# Reshaping a Three-Helix Minibinder on a 2'-5' RNA Ligase Family Protein

## The target and its site

The target is a 2'-5' RNA ligase family protein from *Streptococcus gallinaceus*. Such enzymes typically carry two histidine-x-threonine motifs at the catalytic site, here H41–T43 and H123–T125.

Target sequence: MYAVILCFDQQVEAAVRAIWRELADKQISDYAAQVRERKPHITLASFDGLENVSDLVLDLEQFCKEISRFAVTFSSVGSFLRSGTVYLSPVLSSELYQCHARVYERLTVSADSLYSPGKWIPHMTLANYLAEDELPAAFALCQNQAQLEGRAVEIQLIKIQKDKQVQVVYQANFQE

The binder is a 63-residue minibinder with three helices.

Starting binder sequence: RRSRRRRRRRQMEVLREFRRKMRSSSSSSSSSDIEDELIEFLLELQFDPFDVMLILEVLEEQQ

The predicted pose of the binder on its target:
């Protein structure tokens, strides 16, 4: 399984990792420990079949030459109740919207994907597998954080492998 | 740890929900079709792609 992920500056990354540590310390969620060296991110697209990885890499390389780093704000906490997910919700700015739309246009996946522009719900995951009665503690912890601001700076193409491993197939910073 | 036991329990609950959905379906399925349907089911619930792979591993253990 492959994913294209959006990554952030050190300020956002450090803040999210601090939240992950507190959730683990309070035994609310082990989200960060489920994957070796898990990276804070927003998933732009996910897909199982990719016949031409090299073509996608070239397309993403060209995209990264065309996009500048942009401001991002996380100011609310949301949940996907059926997966027991708690997440930081970004403001869907024009820049974030366009970043996703332009990446999605370069993909050969079905237009009916949950990552299509009309269906995509952007989020930064903090916890997963929570039962309904576990959500209040997770929300209380996550809502204690100040408004989180920073910049989107990087794209990665990752391959998700067995044994809790992620292979970074391609990564590049956006323009200044 | 308590979080790890909760995670495993939730994974099993998700698989039970999926199996109930498949039993109510009128279509017959092969084992590869079942995996594809599970992937779609999990992605619709907004599971992370890695979490999808972890749940598929749990399914394989039960076979």
């Amino acid at each position: 399984m492959y994913a294209v992920i959006l990554c952030f500056d050190q300020q956002v990354e450090a803040a999210v990792r601090a939240i992950w540590r507190e959730l683990a310390d309070k035994q609310i969620s082990d989200y960060a420990a489920q994957v070796r060296e898990r990276k804070p991110h927003i998933t732009l697209a996910s897909f199982d079949g990719l016949e031409n990885v090299s073509d996608l890499v070239l397309d993403l390389e060209q995209f990264c030459k065309e996009i500048s780093r942009f401001a991002v704000t996380f100011s609310s906490v949301g949940s996907f109740l059926r997966s027991g997910t708690v997440y930081l919700s970004p403001v869907l700015s024009s820049e974030l919207y366009q970043c996703h739309a332009r990446v999605y246009e370069r993909l050969t996946v079905s237009a009916d994907s949950l990552y299509s522009p009309g269906k995509w719900i952007p989020h930064m995951t903090l916890a997963n597998y929570l039962a309904e009665d576990e959500l209040p503690a997770a929300f209380a912890l996550c809502q204690n954080q100040a408004q989180l601001e920073g910049r989107a700076v990087e794209i990665q193409l990752i391959k998700i492998q067995k044994d809790k491993q992620v292979q970074v197939v391609y990564q590049a910073n956006f323009q200044e | 740890r308590r979080s790890r036991r909760r995670r495993r329990r939730r994974q099993m609950e998700v698989l039970r929900e999926f199996r109930r959905k498949m039993r109510s379906s009128s279509s017959s399925s092969s084992s590869s079709d079942i995996e594809d349907e599970l992937i779609e089911f999990l992605l619709e619930l907004q599971f992370d792609p890695f979490d999808v792979m972890l749940i598929l591993e749990v399914l394989e253990e039960q076979q």

The structures and effects described here are computed: each outcome comes from a model's scoring of a predicted interface, and none has been tested in the laboratory.

The target's site is mixed in character. M1, V35, I160 and V166 offer greasy surface, Y129 a broad aromatic ring, and S83 a polar loop. Around them lie the basic residues R38, R82, K162 and K164 and the acidic D30 and E134. In the starting model, the binder's arginine-rich helix 1 faces D30, E134 and Y129. The loop at 46–48 meets F80, S83 and R38, and helix 3 covers M1, I160 and K162.

Each design below alters the incumbent, the best design so far, and replaces it only if predicted to be better.

## 1. R2T/R10V

Adding R2T/R10V to the binder should make binding no different, by the model's estimate. R2 has no lasting contact with the target, and neither does T2. R10 reaches the backbone of the target's R82 with a hydrogen bond and lies against Y129; V10 keeps only the Y129 contact. The lost hydrogen bond is probably worth little here. The starting design remains the incumbent.

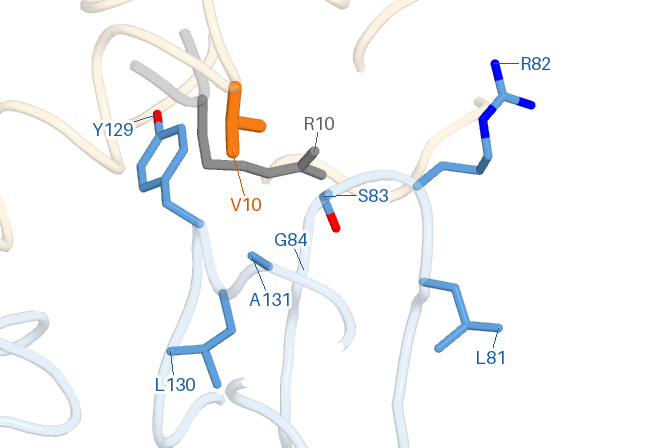
Binder substitution R10V, with the old side chain in gray, the new one in orange and target residues including R82 and Y129 in blue. The close-ups each come from a single predicted structure, whose polar contacts are dashed; a bond that most other predictions lack is treated as absent in the text.

## 2. F41E/E57D

The F41E/E57D variant's predicted grip on the target is looser than before. F41, on helix 2, only grazes the target's R82, and E41 is not placed reliably by the model. E57, on helix 3, rests on the target's K162, while D57 has no dependable position. Aspartate keeps the charge but is shorter, so it may reach the lysine less well. The two changes are not separated, and the incumbent stays.

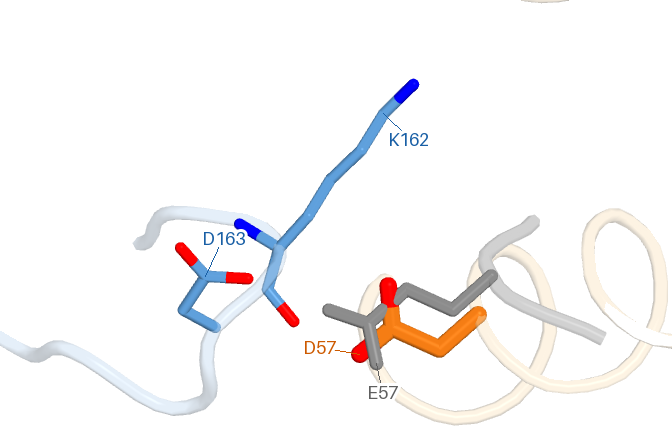
Binder substitution E57D beside the target's K162 and D163.

## 3. L54E

Once L54E is made, the binder is predicted to grip the target far more tightly than the incumbent does. L54, on helix 3, makes no lasting contact. E54 forms a salt bridge with the target's K164 and a hydrogen bond with Y129. An acid facing a lysine is a natural pairing, and the likeliest reason for the gain, since this substitution stands alone. The L54E design becomes the incumbent.

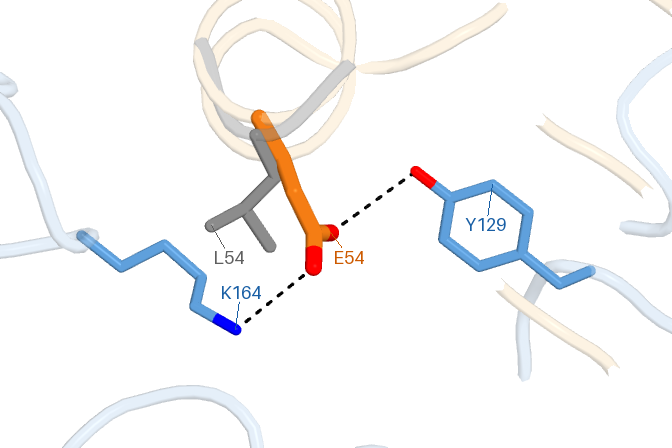
Binder substitution L54E beside the target's Y129 and K164.

## 4. E44H

Under E44H, binding to the target is predicted to be essentially unaffected. Residue 44 sits on helix 2 at the rim of the interface, where glutamate and histidine alike make only a light touch on the target's L114. With so little contact to alter, a neutral result is unsurprising. The incumbent stays.

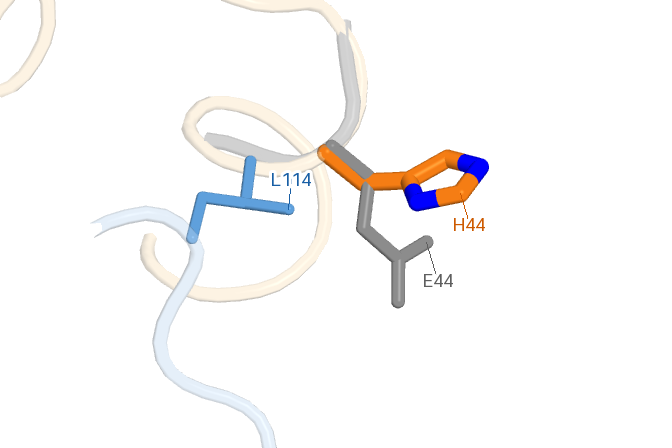
Binder substitution E44H near the target's L114.

## 5. F47Y

The complex formed by the target and the binder bearing F47Y is likely no different from the incumbent's, according to the model. F47, in the loop before helix 3, lies against the target's S83 and Y129, and Y47 does the same. Nearby, the binder's D51 gains a hydrogen bond to Y129 as E54 loses one. Tyrosine keeps the aromatic ring, which may be what matters. The incumbent is retained.

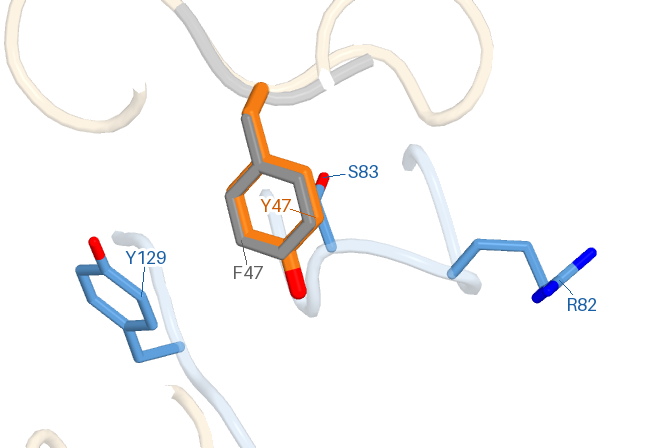
Binder substitution F47Y against the target's R82, S83 and Y129.

## 6. L43V/L45N/V52A

The binder is altered by L43V/L45N/V52A, and its predicted grip on the target is thereby greatly loosened. Position 43 brushes the target's L114 before and after. N45 still lies on R82 and adds a hydrogen bond to it, yet A52 gives up V52's contact with M1, and F47 loses its contact with Y129. Lost greasy contact is a plausible cause, though the three substitutions cannot be told apart. The incumbent stays.

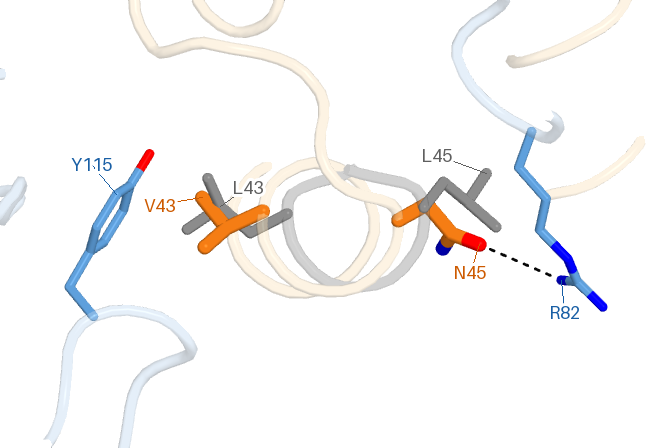
Binder substitutions L45N and L43V near the target's R82 and Y115.

## 7. F47M

Adding F47M to the binder should make binding weaker, the model predicts. M47 still meets the target's S83 but no longer Y129, and E54 loses its hydrogen bond to that same tyrosine. New polar contacts, including a salt bridge from the binder's D48 to the target's R38, do not make up the difference. Methionine is greasy but has no ring to set against Y129, a likely reason for the drop. The incumbent is unchanged.

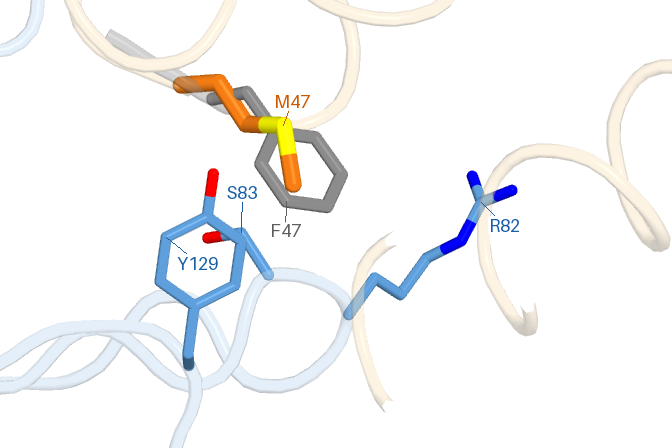
Binder substitution F47M against the target's R82, S83 and Y129.

## 8. I39Q/F47W/D48S

The I39Q/F47W/D48S variant's predicted grip on the target is neither clearly tighter nor clearly looser than before. Q39, on helix 2, keeps I39's contacts with the target's M1 and D48. W47 holds both S83 and Y129, as phenylalanine does. D48 has only slight contact with the target's Y31 and T125, and S48 has none that lasts. The main contacts survive, which fits the neutral result. The incumbent stays.

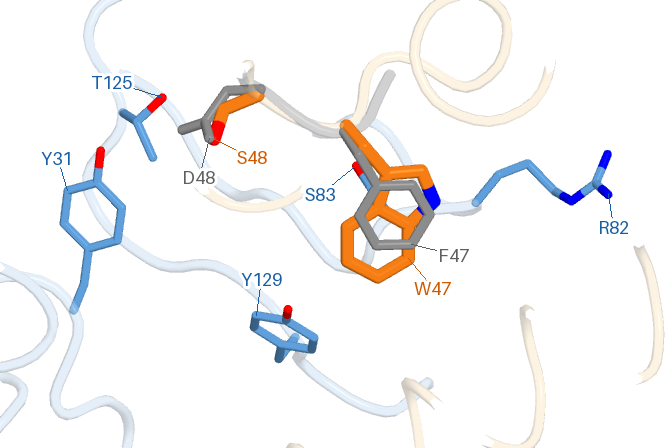
Binder substitutions F47W and D48S near target residues Y31, S83, T125 and Y129.

## 9. S3F/L43E/V52I

Once S3F/L43E/V52I is made, the binder is predicted to grip the target more tightly than the incumbent does. S3, near the start of helix 1, touches only the target's D30; F3 spreads over Q27, I28, S29 and D30. E43 makes slight contact with S46 and L114, and I52 keeps V52's place on M1. The larger phenylalanine brings the clearest new contact, but the three arrive together and the credit stays shared. This design becomes the incumbent.

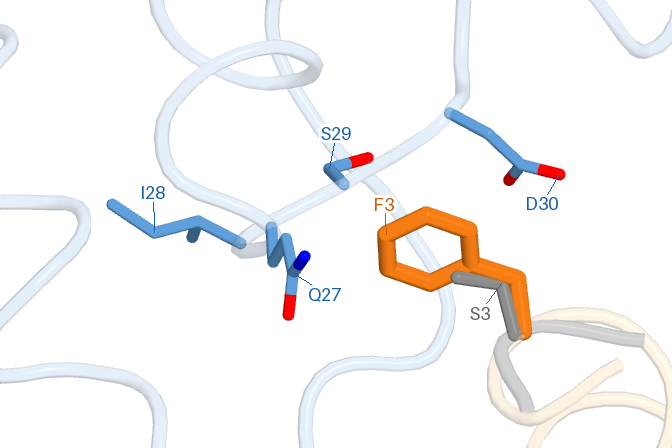
Binder substitution S3F over the target's Q27, I28, S29 and D30.

## 10. Q46G

Under Q46G, binding to the target is predicted to be about as good as before. Q46, in the loop, lays its side chain on the target's F80, while its backbone hydrogen-bonds to S83. Glycine has no side chain to offer F80 but retains the backbone bond. The F80 contact therefore seems to contribute little. The incumbent stays.

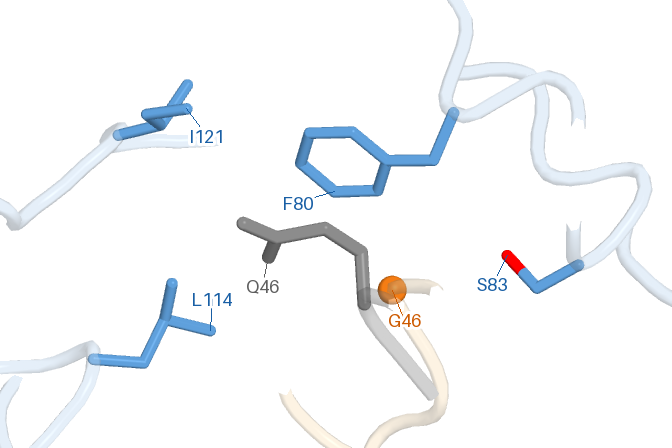
Binder substitution Q46G near the target's F80, S83, L114 and I121.

## 11. L45R/Q46R/F47Y

The complex formed by the target and the binder bearing L45R/Q46R/F47Y is likely no different from the incumbent's, in the model's view. R45 lies on the target's R82, where two positive charges now sit close together, and the binder's E17 loses its salt bridge to R82. R46 reaches further than glutamine, adding contacts with L114 and I121 and a hydrogen bond to the backbone of K119. Y47 keeps S83 but not Y129. Gains and losses may simply cancel. The incumbent is retained.

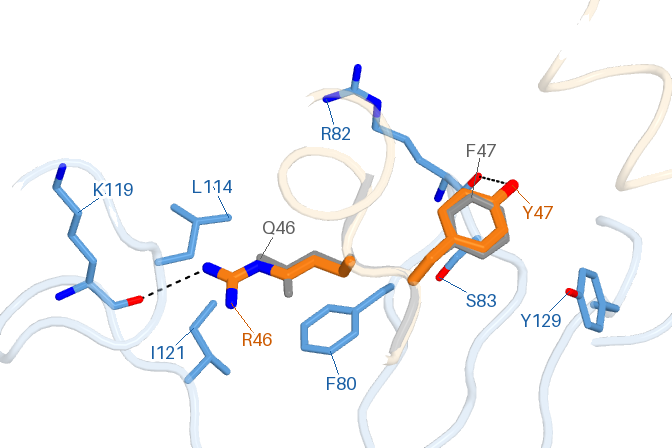
Binder substitutions Q46R and F47Y near target residues F80, R82, S83, K119 and Y129.

## 12. Q11I/F50E

The binder is altered by Q11I/F50E, and its predicted grip on the target is thereby tightened. I11, on helix 1, keeps its contact with the target's Y129 but gives up glutamine's hydrogen bond. F50, at the start of helix 3, covers V35, I158, I160 and V166; E50 keeps only I160 and forms a salt bridge with R38. The binder's D48 also gains hydrogen bonds to the target's H123 and T125. Pairing an acid with R38 may outweigh the lost greasy contact, though Q11I is not ruled out as a contributor. This design becomes the incumbent.

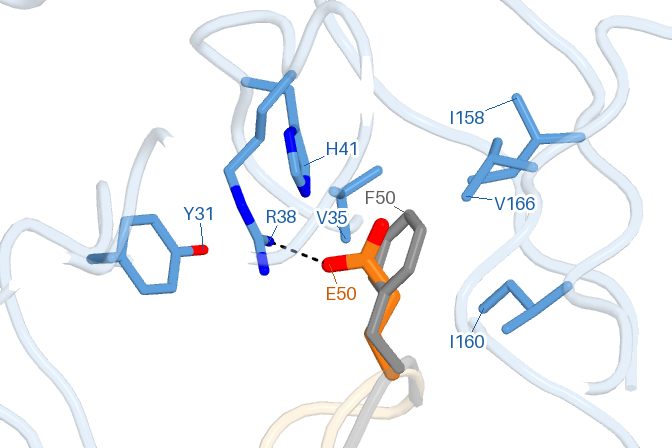
Binder substitution F50E near target residues V35, R38, I158, I160 and V166.

## 13. E60Q

Adding E60Q to the binder should make binding no different, as far as the model can tell. E60, near the end of helix 3, forms a salt bridge with the target's K162. Q60 is neutral and has no lasting contact. That charge pair evidently adds little to the prediction, and the contacts do not show why. The incumbent stays.

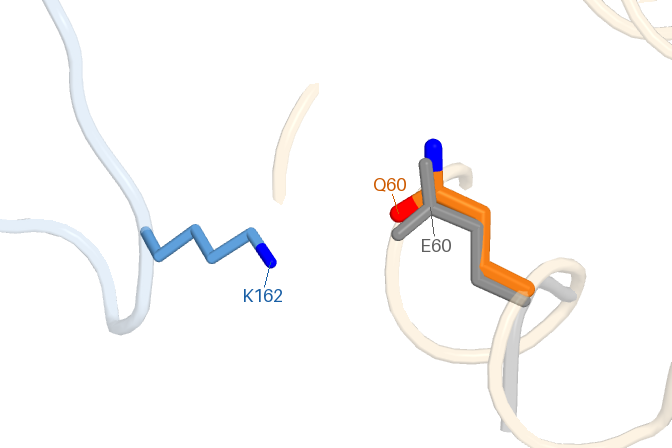
Binder substitution E60Q near the target's K162.

## 14. K21A/M22I/E44H

The K21A/M22I/E44H variant's predicted grip on the target is much the same as before. Positions 21 and 22, late in helix 1, make no lasting contact with either side chain. E44 only brushes the target's L114, and H44 lets even that go. These positions lie largely outside the interface, which probably explains the result. The incumbent is unchanged.

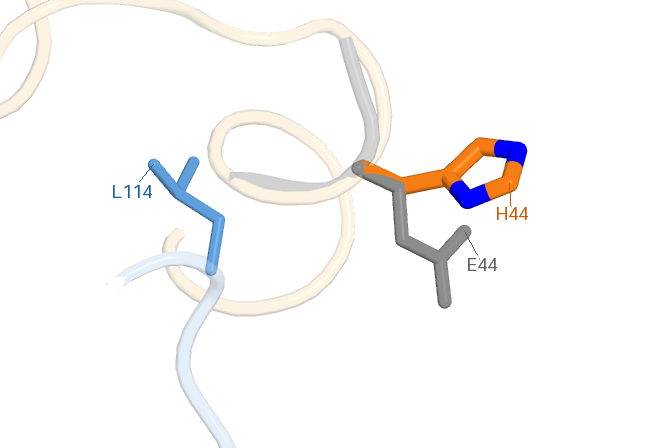
Binder substitution E44H near the target's L114.

## 15. F47L/E50F

Once F47L/E50F is made, the binder is predicted to grip the target far more loosely than the incumbent does. L47 still touches the target's S83 and Y129. F50 regains broad greasy contact with V35, I158, I160 and V166, and adds K164, but the salt bridge to R38 is gone. So are D48's hydrogen bonds to H123 and T125. Losing the charge pairing is a reasonable suspect, although F47L may share the blame. The incumbent stays.

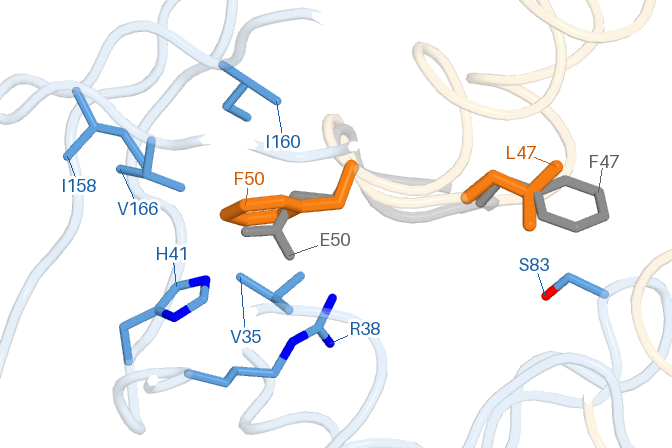
Binder substitutions E50F and F47L near target residues V35, R38, S83, I160 and V166.

## 16. R10T/D51A

Under R10T/D51A, binding to the target is predicted to be worse. T10 stays against the target's Y129 and hydrogen-bonds to its backbone, but loses R10's contact with A131. D51, on helix 3, hydrogen-bonds to N128; A51 cannot, though its own backbone still bonds to Y129. The missing polar side chain at 51 is a likely factor, but the pair is not separated. The incumbent is retained.

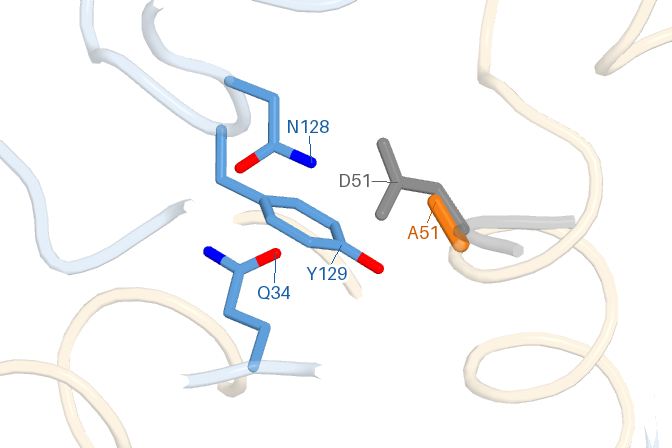
Binder substitution D51A near the target's Q34, N128 and Y129.

## 17. R7Q/E50V

The complex formed by the target and the binder bearing R7Q/E50V is likely much looser than the incumbent's, by prediction. R7, on helix 1, forms a salt bridge with the target's D30 and lies on Q34 and Y129; Q7 keeps only Y129. V50 touches I160 and K164 but has no charge for R38. Two salt bridges disappear at once, which probably accounts for much of the loss without showing which matters more. The incumbent stays.

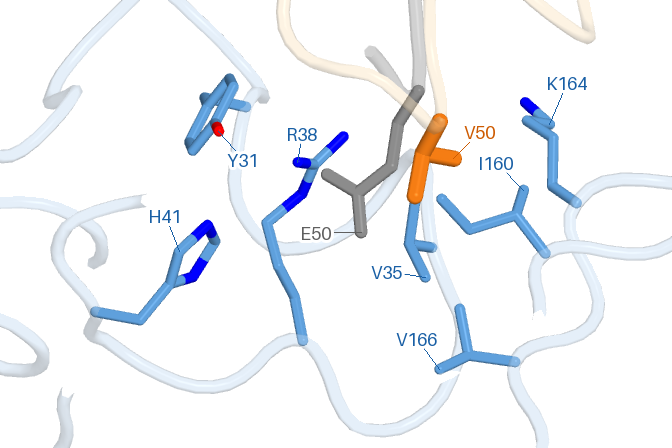
Binder substitution E50V near target residues V35, R38, I160, K164 and V166.

## 18. F47Y

The binder is altered by F47Y, tried now on the improved incumbent, and its predicted grip on the target is kept about as it was. Y47 lies on the target's S83 and Y129, just as F47 does. The shared aromatic ring again offers a simple explanation. The incumbent stands.

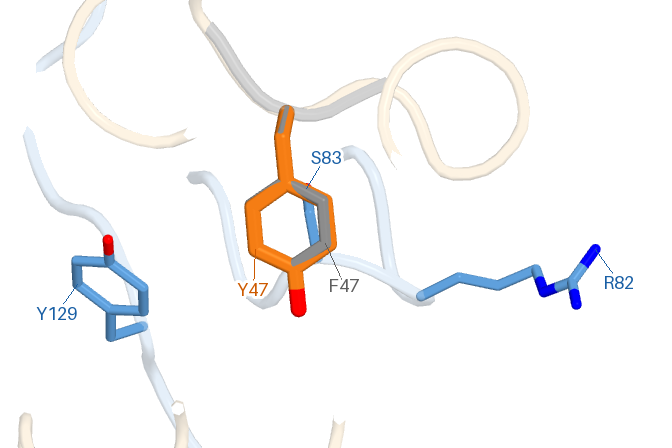
Binder substitution F47Y against the target's R82, S83 and Y129.

## The final design

The best design overall is the one reached with Q11I/F50E, which also carries L54E and S3F/L43E/V52I. It is predicted to bind far better than the starting design.

Final binder sequence: RRFRRRRRRRIMEVLREFRRKMRSSSSSSSSSDIEDELIEFLEELQFDPEDIMEILEVLEEQQ

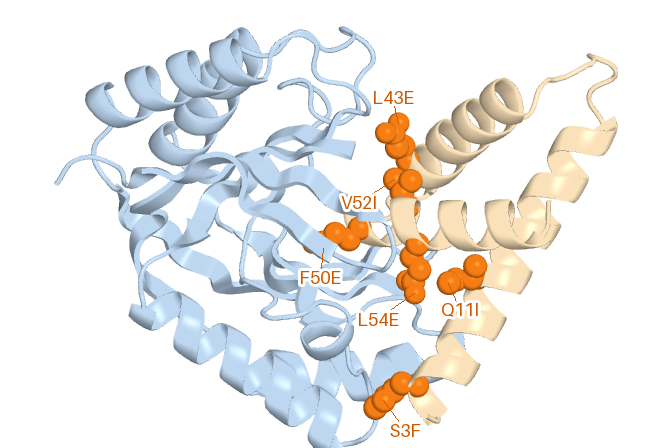
The whole final complex, with the target in pale blue, the binder in pale orange and the side chains that differ from the start as orange spheres.

## What this target wants from a binder

The predictions favor acids on helix 3 facing the target's basic residues. Glutamate at 54, opposite K164 and Y129, is the clearest case, because it was tested alone. Glutamate at 50, opposite R38, is favored over phenylalanine and valine, though always with a second substitution present. Not every charge pair counts equally: E60 can become glutamine at no predicted cost.

Position 47 wants an aromatic side chain against Y129 and S83. Phenylalanine and tyrosine are interchangeable, tryptophan is tolerated in company, and methionine is worse. Leucine appears only in a losing pair.

Other preferences are less certain. Phenylalanine at 3 and isoleucine at 52 belong to a winning trio, while alanine at 52 belongs to a losing one. Keeping R7 opposite D30, D51 near N128 and the longer glutamate at 57 near K162 is prudent, since their replacements appear only in losing pairs.

Positions 2, 21, 22, 44 and 46 tolerate change and leave room for other aims. What the predictions advise against is trading the acids at 50 and 54 for greasy side chains, or giving up the aromatic ring at 47.